Side-chain swaps in a minibinder for glutathione S-transferase

The target is a bacterial glutathione S-transferase.

Target sequence: MLTLYGFGRVNSKVVGFTRDLRVLWALEELGLPYQVRGMDHPSGELRSEEFLRLNPFAQLPVLDDDGFVLTESAAILLYLAEKAGRLTPTDFQGRAQVTRWCFAALSSVELPLAQLLMVDLLGASDPTGAQRRPGLVKYSERVLGALESWLEDRAYLVGEEFTVADILMATVLREVRHAGVLEGFPKIAAYRARCEERPAWVRTLDAYVKRLGAPEESVR

Starting binder sequence: SLSEKVYRKAKKRGLDEKDPKDVILIKALVRAEDPGIDEQEFVMIMLNVMDMLAEYKAARAKGEKPS

This is the structural model for those sequences.
């Protein structure tokens, strides 16, 4: 039995881009049976002794595969793809390119996007946010421009088919879906639409919204 | 100490260490003042604090205790 530890309760402002969505999407794409254990962030459940034994960084997602516990969303995605024999090329160099794009999504693209997200989440409650935002926008636009160029003649990041690298990149891009920085990038816009129109994503988001009790419009 | 500072601020806001709802807010404030807290956790904690404080403000406007 696959058990995904995801959010059962989390602040409404972060609903729609939490990292448990990455693993939920992969499970739906693969058609694997799974259950979700919903964790309560506001009460401090992620800081419990029991949970810290699963993940010393007190973060979600966590996957439990019949007692095999794995953390880090990209590692979990690569694990599931290999277990199922899908969402990745089967050849050695193709798998290396999927791994490369997982690292690029987290370390090259997400780095400025997450910082911009943090500024925007706090808004007026962070008095330095307005001063930092223009630089973060420029940094975000630079890395998005590089991604835009890569997608010029590609439907997906690696080869011709959707992989777990695309799950990771698409969910990273959701972090700035309301920040205004994506509007100048038509290839990224088409890429996002292509990924998010997949039936598995639609099911993922519907289940996620239901579990969290969130308005459906707020997560789109 | 950091805990002593936070408890002093909590007392100024009328929070009661014996009220379970107030304890949740006090613990969140202690966590937010941790100089070693990572940025993502800090932001999530602060979002929760802002929601709880808004709830207290709304309850005071009605003469009620927050739920």

Every structure and binding effect here is computed rather than measured, so read each as a prediction.

Does the binder swap D38Y impair binding to the target? Prediction: Yes, severely. The binder's Asp38 sits in a loop with no lasting target contact, yet with tyrosine there the binder cannot be placed reliably. The contacts do not explain why, and the starting sequence remains the parent.

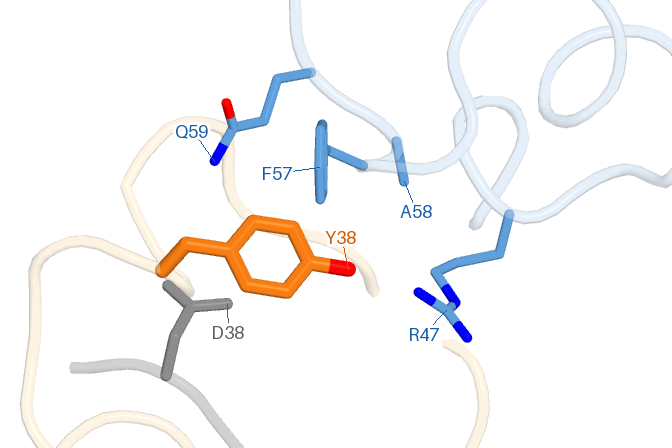
D38Y overlaid on the parent pose, with the old side chain gray, the new one orange, and target residues Arg47, Phe57 and Gln59 blue. Here and below, any dashes link polar atoms that lie close in one sampled model; only those that persist from model to model count as bonds in the text.

What consequence does D22S have for binding? Prediction: Essentially none. Neither aspartate nor serine at this position in the binder's second helix keeps contact with the target, which may be why the charge is dispensable. We keep Asp22.

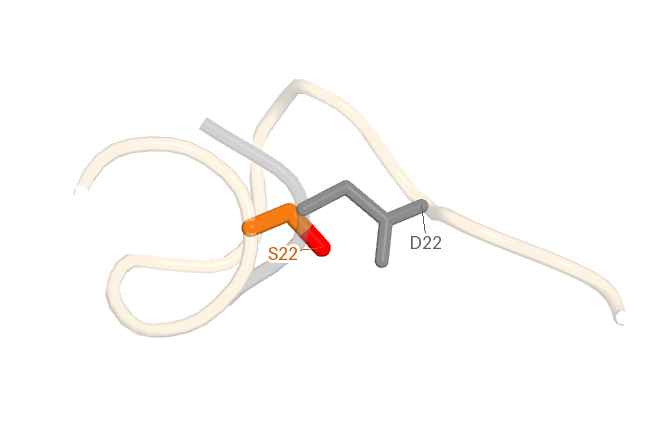
D22S, with no target residue near enough to draw.

How should we classify the effect of L47M on affinity: enhancing, neutral or detrimental? Prediction: Strongly detrimental. Leu47, in the binder's third helix, rests against target Asn11, Lys13 and Leu121 and makes a backbone hydrogen bond with Asn11. Methionine is also hydrophobic, but yields no dependable pose, suggesting that leucine's branched shape matters. Leu47 stays.

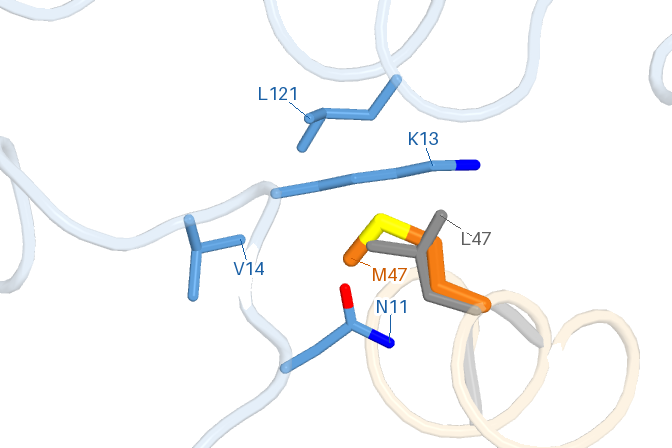
L47M among target Asn11, Lys13, Val14 and Leu121.

If we make E41W, do we lose affinity? Prediction: Yes, it falls sharply. The binder's Glu41, also in the third helix, hydrogen-bonds to target His41. With tryptophan no convincing complex emerges, perhaps because a bulky ring replaces a hydrogen-bond acceptor. We keep Glu41.

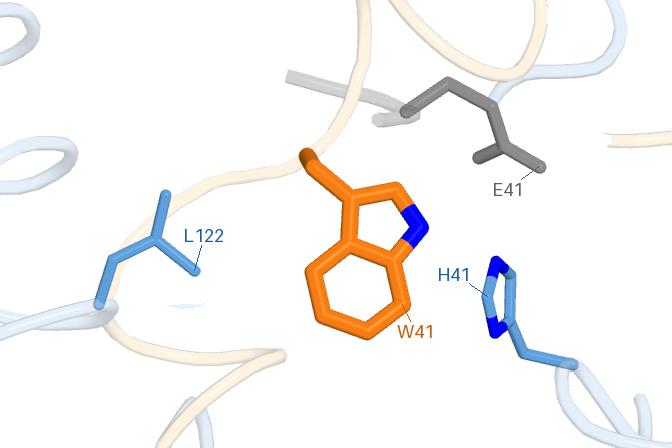
E41W overlaid on the parent pose, near target His41 and Leu122.

Is Q40M deleterious to binding? Prediction: No, it is advantageous. Gln40, in the binder's third helix, hydrogen-bonds to target Arg19 and leans on target Met118. Methionine gives up the bond but keeps the packing, and binder Glu41 now settles against target His41. A nonpolar neighbor plausibly suits Met118 better. Q40M joins the parent sequence.

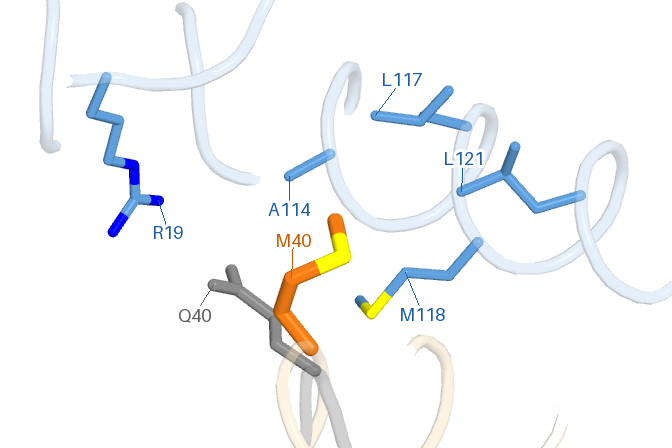
Q40M beside target Arg19, Leu117 and Met118.

Does E39R/L47Q impair binding? Prediction: Yes, badly. In the parent, binder Glu39 lies against target Met118, and binder Leu47 against target Asn11, Lys13 and Leu121. Reversing the first residue's charge and making the second polar leaves the pose uncertain. Either could be responsible, and neither is kept.

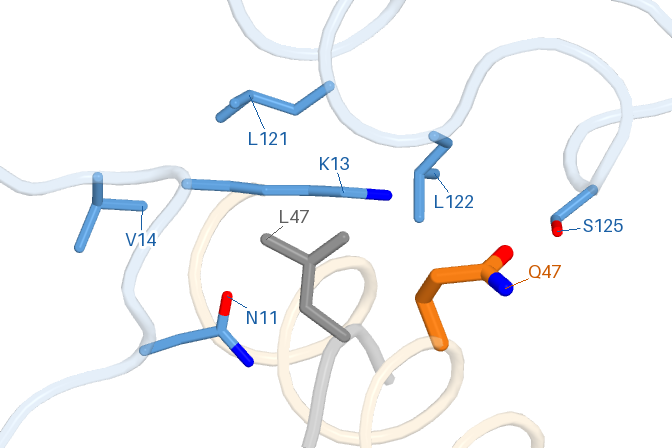
L47Q overlaid on the parent pose, near target Asn11, Lys13 and Leu121.

What does M40I do to binding? Prediction: Binding becomes weaker. Where the binder's methionine nestles against target Met118, isoleucine only grazes that residue and target Arg19. Its shorter side chain, branched near the backbone, probably lacks the reach. Met40 stays.

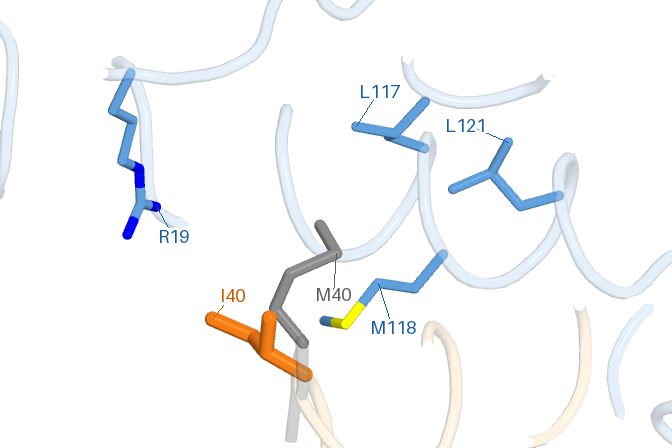
M40I beside target Arg19 and Met118.

Is M40F/L47K enhancing, neutral or detrimental to affinity? Prediction: Highly detrimental. A rigid ring replaces the flexible chain beside target Met118, a positive charge replaces the leucine beside target Lys13 and Leu121, and no reliable arrangement results. Crowding and repulsion are both plausible, but this round cannot separate them. The parent stands.

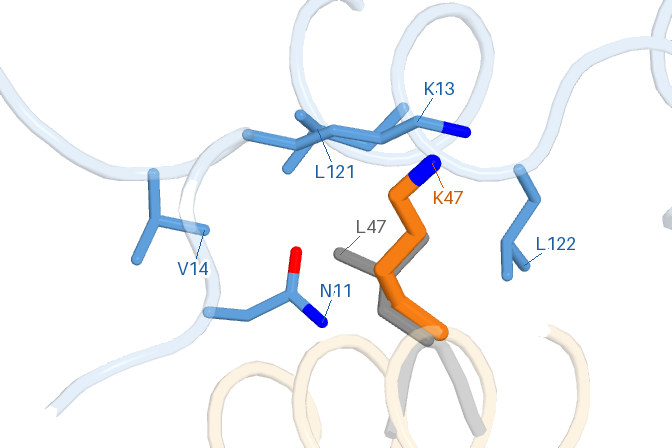
L47K overlaid on the parent pose, near target Asn11, Lys13 and Leu121.

If we make L47Y/D51N, do we lose affinity? Prediction: Yes, a great deal. Both binder positions meet target Asn11, Leu47 through packing and Asp51 through a hydrogen bond, whereas the variant has no well-defined pose. Asparagine can still hydrogen-bond, so the large tyrosine is the likelier cause, though it is not tested alone. We discard both.

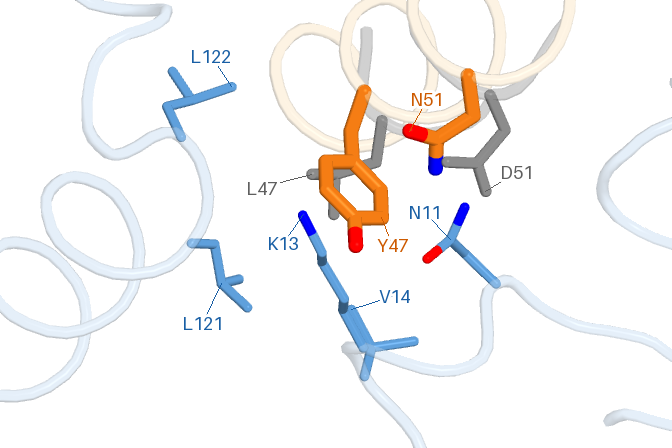
L47Y/D51N overlaid on the parent pose, near target Asn11, Lys13 and Leu121.

Is V43W/D51L deleterious to binding? Prediction: No, it helps. In the binder's third helix, Val43 touches target Met118, Leu121 and Leu122, while tryptophan retains only Met118. Binder Leu51 loses aspartate's hydrogen bond and merely brushes target Asn11.

Those look like losses, but the binder shifts. Its Ser1 now hydrogen-bonds to the backbone of target Pro42 and touches target Ser43, and its Pro20 meets target Pro127. The predicted gain may come from this repositioning, with neither swap earning sole credit. Both enter the parent sequence.

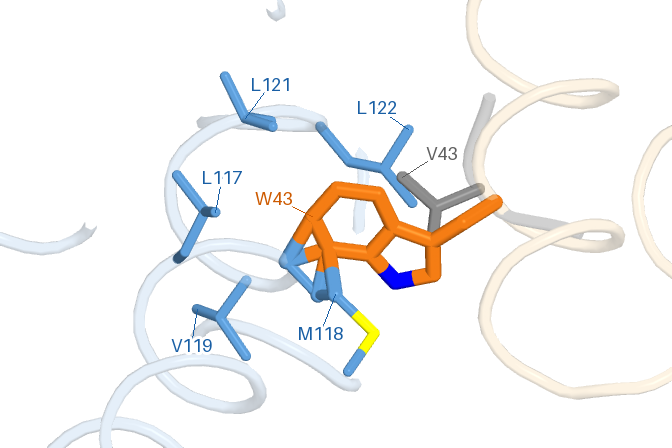
V43W beside target Met118, Leu121 and Leu122.

Does D38Y/W43V impair binding of this new parent? Prediction: Yes, greatly. Beforehand, binder Asp38 skims target Gln59 and binder Trp43 rests on target Met118. With a larger loop residue and a smaller helix residue, the binder's placement becomes unreliable. These contacts do not tell us which change matters, and neither is kept.

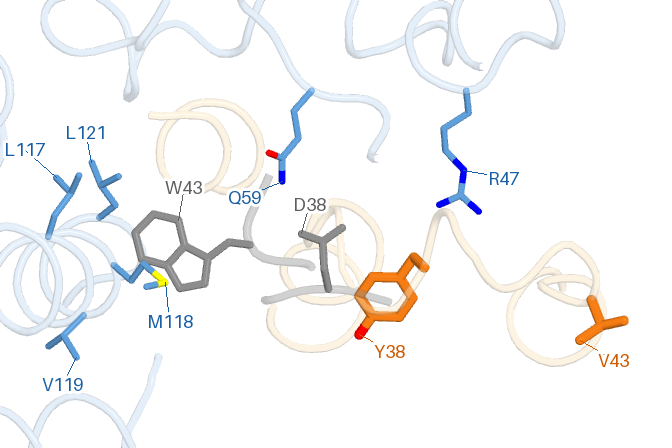
D38Y/W43V overlaid on the parent pose, near target Arg47, Gln59 and Met118.

What consequence does L25A/D38Y have for binding? Prediction: Binding becomes stronger. Where binder Asp38 hardly reaches target Gln59, Tyr38 lies against target Phe57, a natural aromatic pairing. Binder Glu41 also gains a salt bridge to target Arg47. Position 25, in the binder's second helix, holds no target contact as leucine or alanine, so any contribution is presumably indirect. Both swaps carry forward.

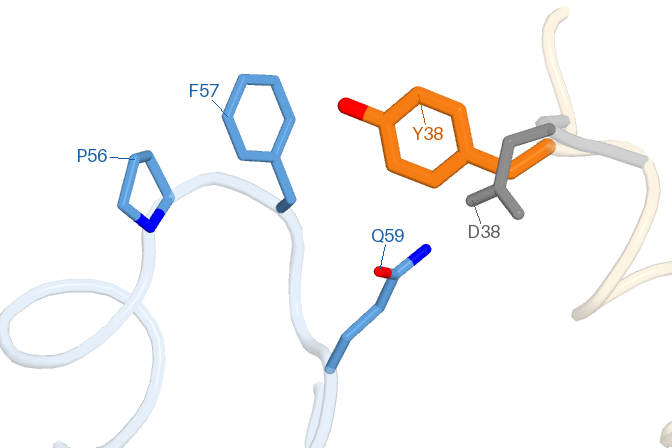
D38Y beside target Pro56, Phe57 and Gln59.

Would you call Y38S/W43F enhancing, neutral or detrimental to affinity? Prediction: About neutral. Phenylalanine covers target Met118 and Leu122, as tryptophan now does, while serine lets go of target Phe57. Binder Glu41, Met44 and Met46 lose packing against target His41, Phe7 and Leu122, respectively, but binder Lys18 gains a backbone hydrogen bond with target Ser125. The changes may offset one another. The parent is unchanged.

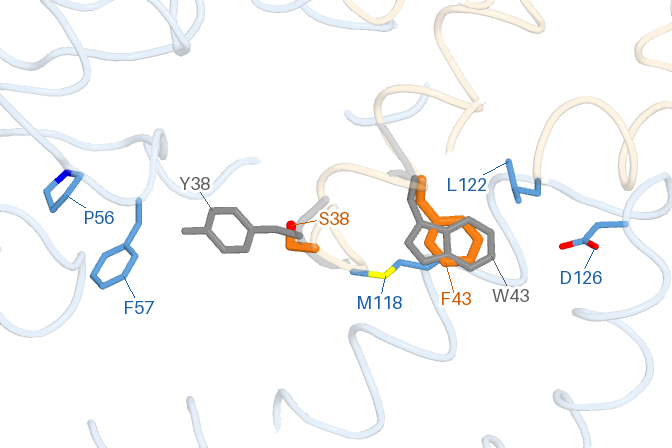
Y38S/W43F with target Phe57, Met118 and Leu122.

If we make L51D, do we lose affinity? Prediction: No, it is roughly kept. In place of leucine's glancing contact, aspartate hydrogen-bonds to target Asn11 and forms a salt bridge with target Lys13, while binder Met46 loses touch with target Leu122. Polar groups must shed water to pair up, which may cancel the benefit. Leu51 stays.

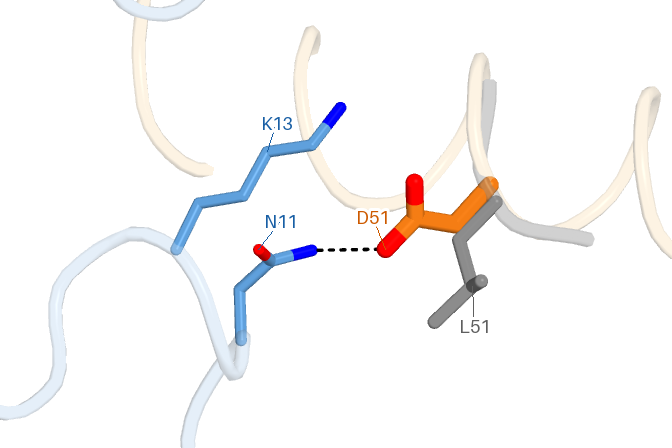
L51D beside target Asn11 and Lys13.

Is E17L/K27N deleterious to binding? Prediction: Yes, very. The binder's loop residue Glu17 only brushes target Ser125, whereas Lys27, in its second helix, forms a salt bridge with target Asp126. Neither replacement holds a contact, and binder Val23 also parts from Asp126. The lost charge pair is the likelier cause, but the swaps are not tested separately. We keep neither.

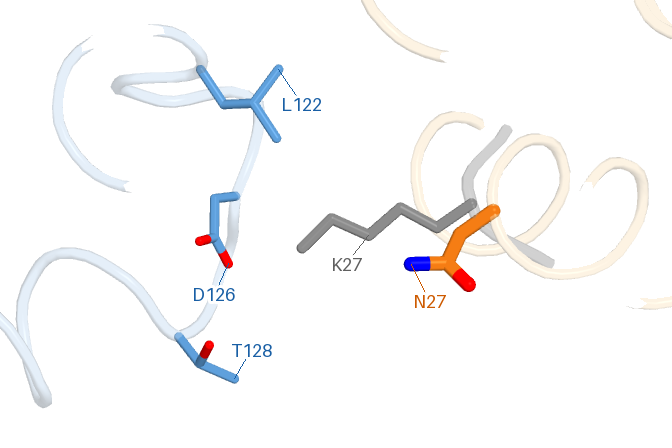
K27N near target Leu122, Asp126 and Thr128.

Does K27R/D34E impair binding? Prediction: Yes, binding is impaired. Both salt bridges survive, from binder position 27 to target Asp126 and from binder loop position 34 to target Arg47. Binder Arg27 and Glu41 even add packing against target Thr128 and Arg47, respectively. However, binder Met44 loses target Phe7, and binder Leu47 loses target Lys13. The longer side chains may nudge the third helix out of place. The parent stands.

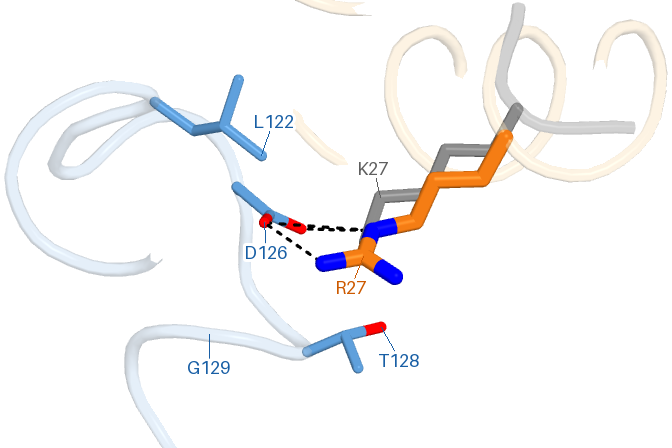
K27R near target Asp126 and Thr128.

What consequence does W43V alone have for binding? Prediction: Binding becomes stronger. Tryptophan touches target Met118 and Leu122, while valine keeps both and adds target Leu121. In this parent, the compact side chain seems to fit the hydrophobic patch better. We keep it.

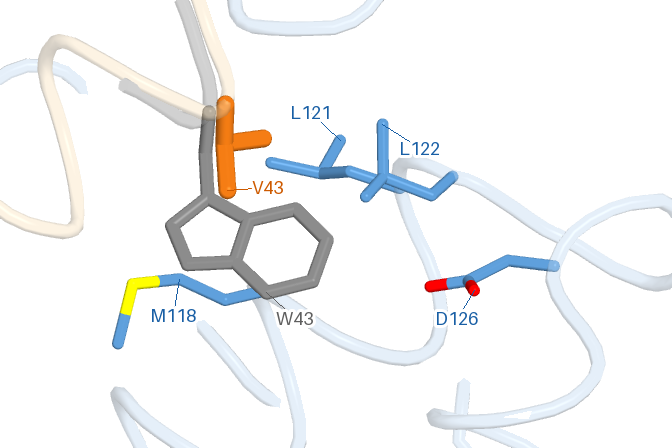
W43V beside target Met118, Leu121 and Leu122.

The best design overall therefore carries L25A/D38Y/Q40M/D51L, and is predicted to bind far better than the starting binder.

Final binder sequence: SLSEKVYRKAKKRGLDEKDPKDVIAIKALVRAEDPGIYEMEFVMIMLNVMLMLAEYKAARAKGEKPS

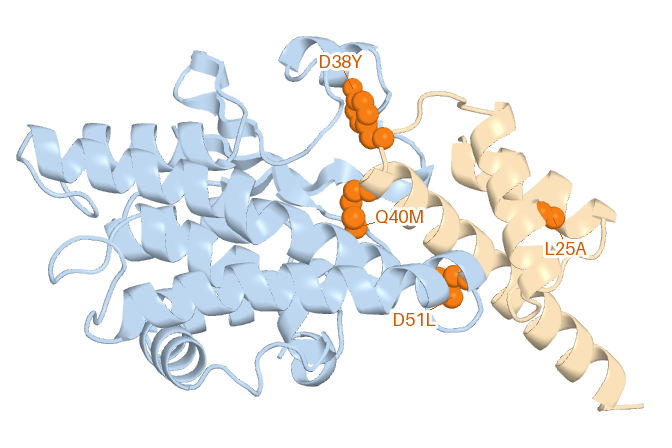
The final complex, with the target pale blue, the binder pale orange and the L25A/D38Y/Q40M/D51L side chains as orange spheres.

So what does this target want? The predictions favor a largely hydrophobic face on the binder's third helix: a long, flexible Met40 against target Met118, a compact Val43 against target Met118, Leu121 and Leu122, and Met44 against target Phe7, Val14 and His41. They favor leucine at binder position 47, beside target Asn11, Lys13 and Leu121. Every variant replacing it fares much worse, although only methionine is tested alone.

Around that face, the favored design has hydrogen bonds from binder Glu41 and Asn48 to target His41, and salt bridges from binder Asp34 and Glu41 to target Arg47 and from binder Lys27 to target Asp126. Binder position 51 accepts leucine or aspartate. Binder Tyr38 can pair with target Phe57, but context matters: the final design differs from the poorly performing D38Y/W43V variant only by L25A, so that small residue is decisive there despite having no steady target contact.

The predictions argue against isoleucine at binder position 40 and tryptophan at 41 and, on the evidence of paired swaps, against removing the charge at 27 or lengthening the side chains at 27 and 34 together.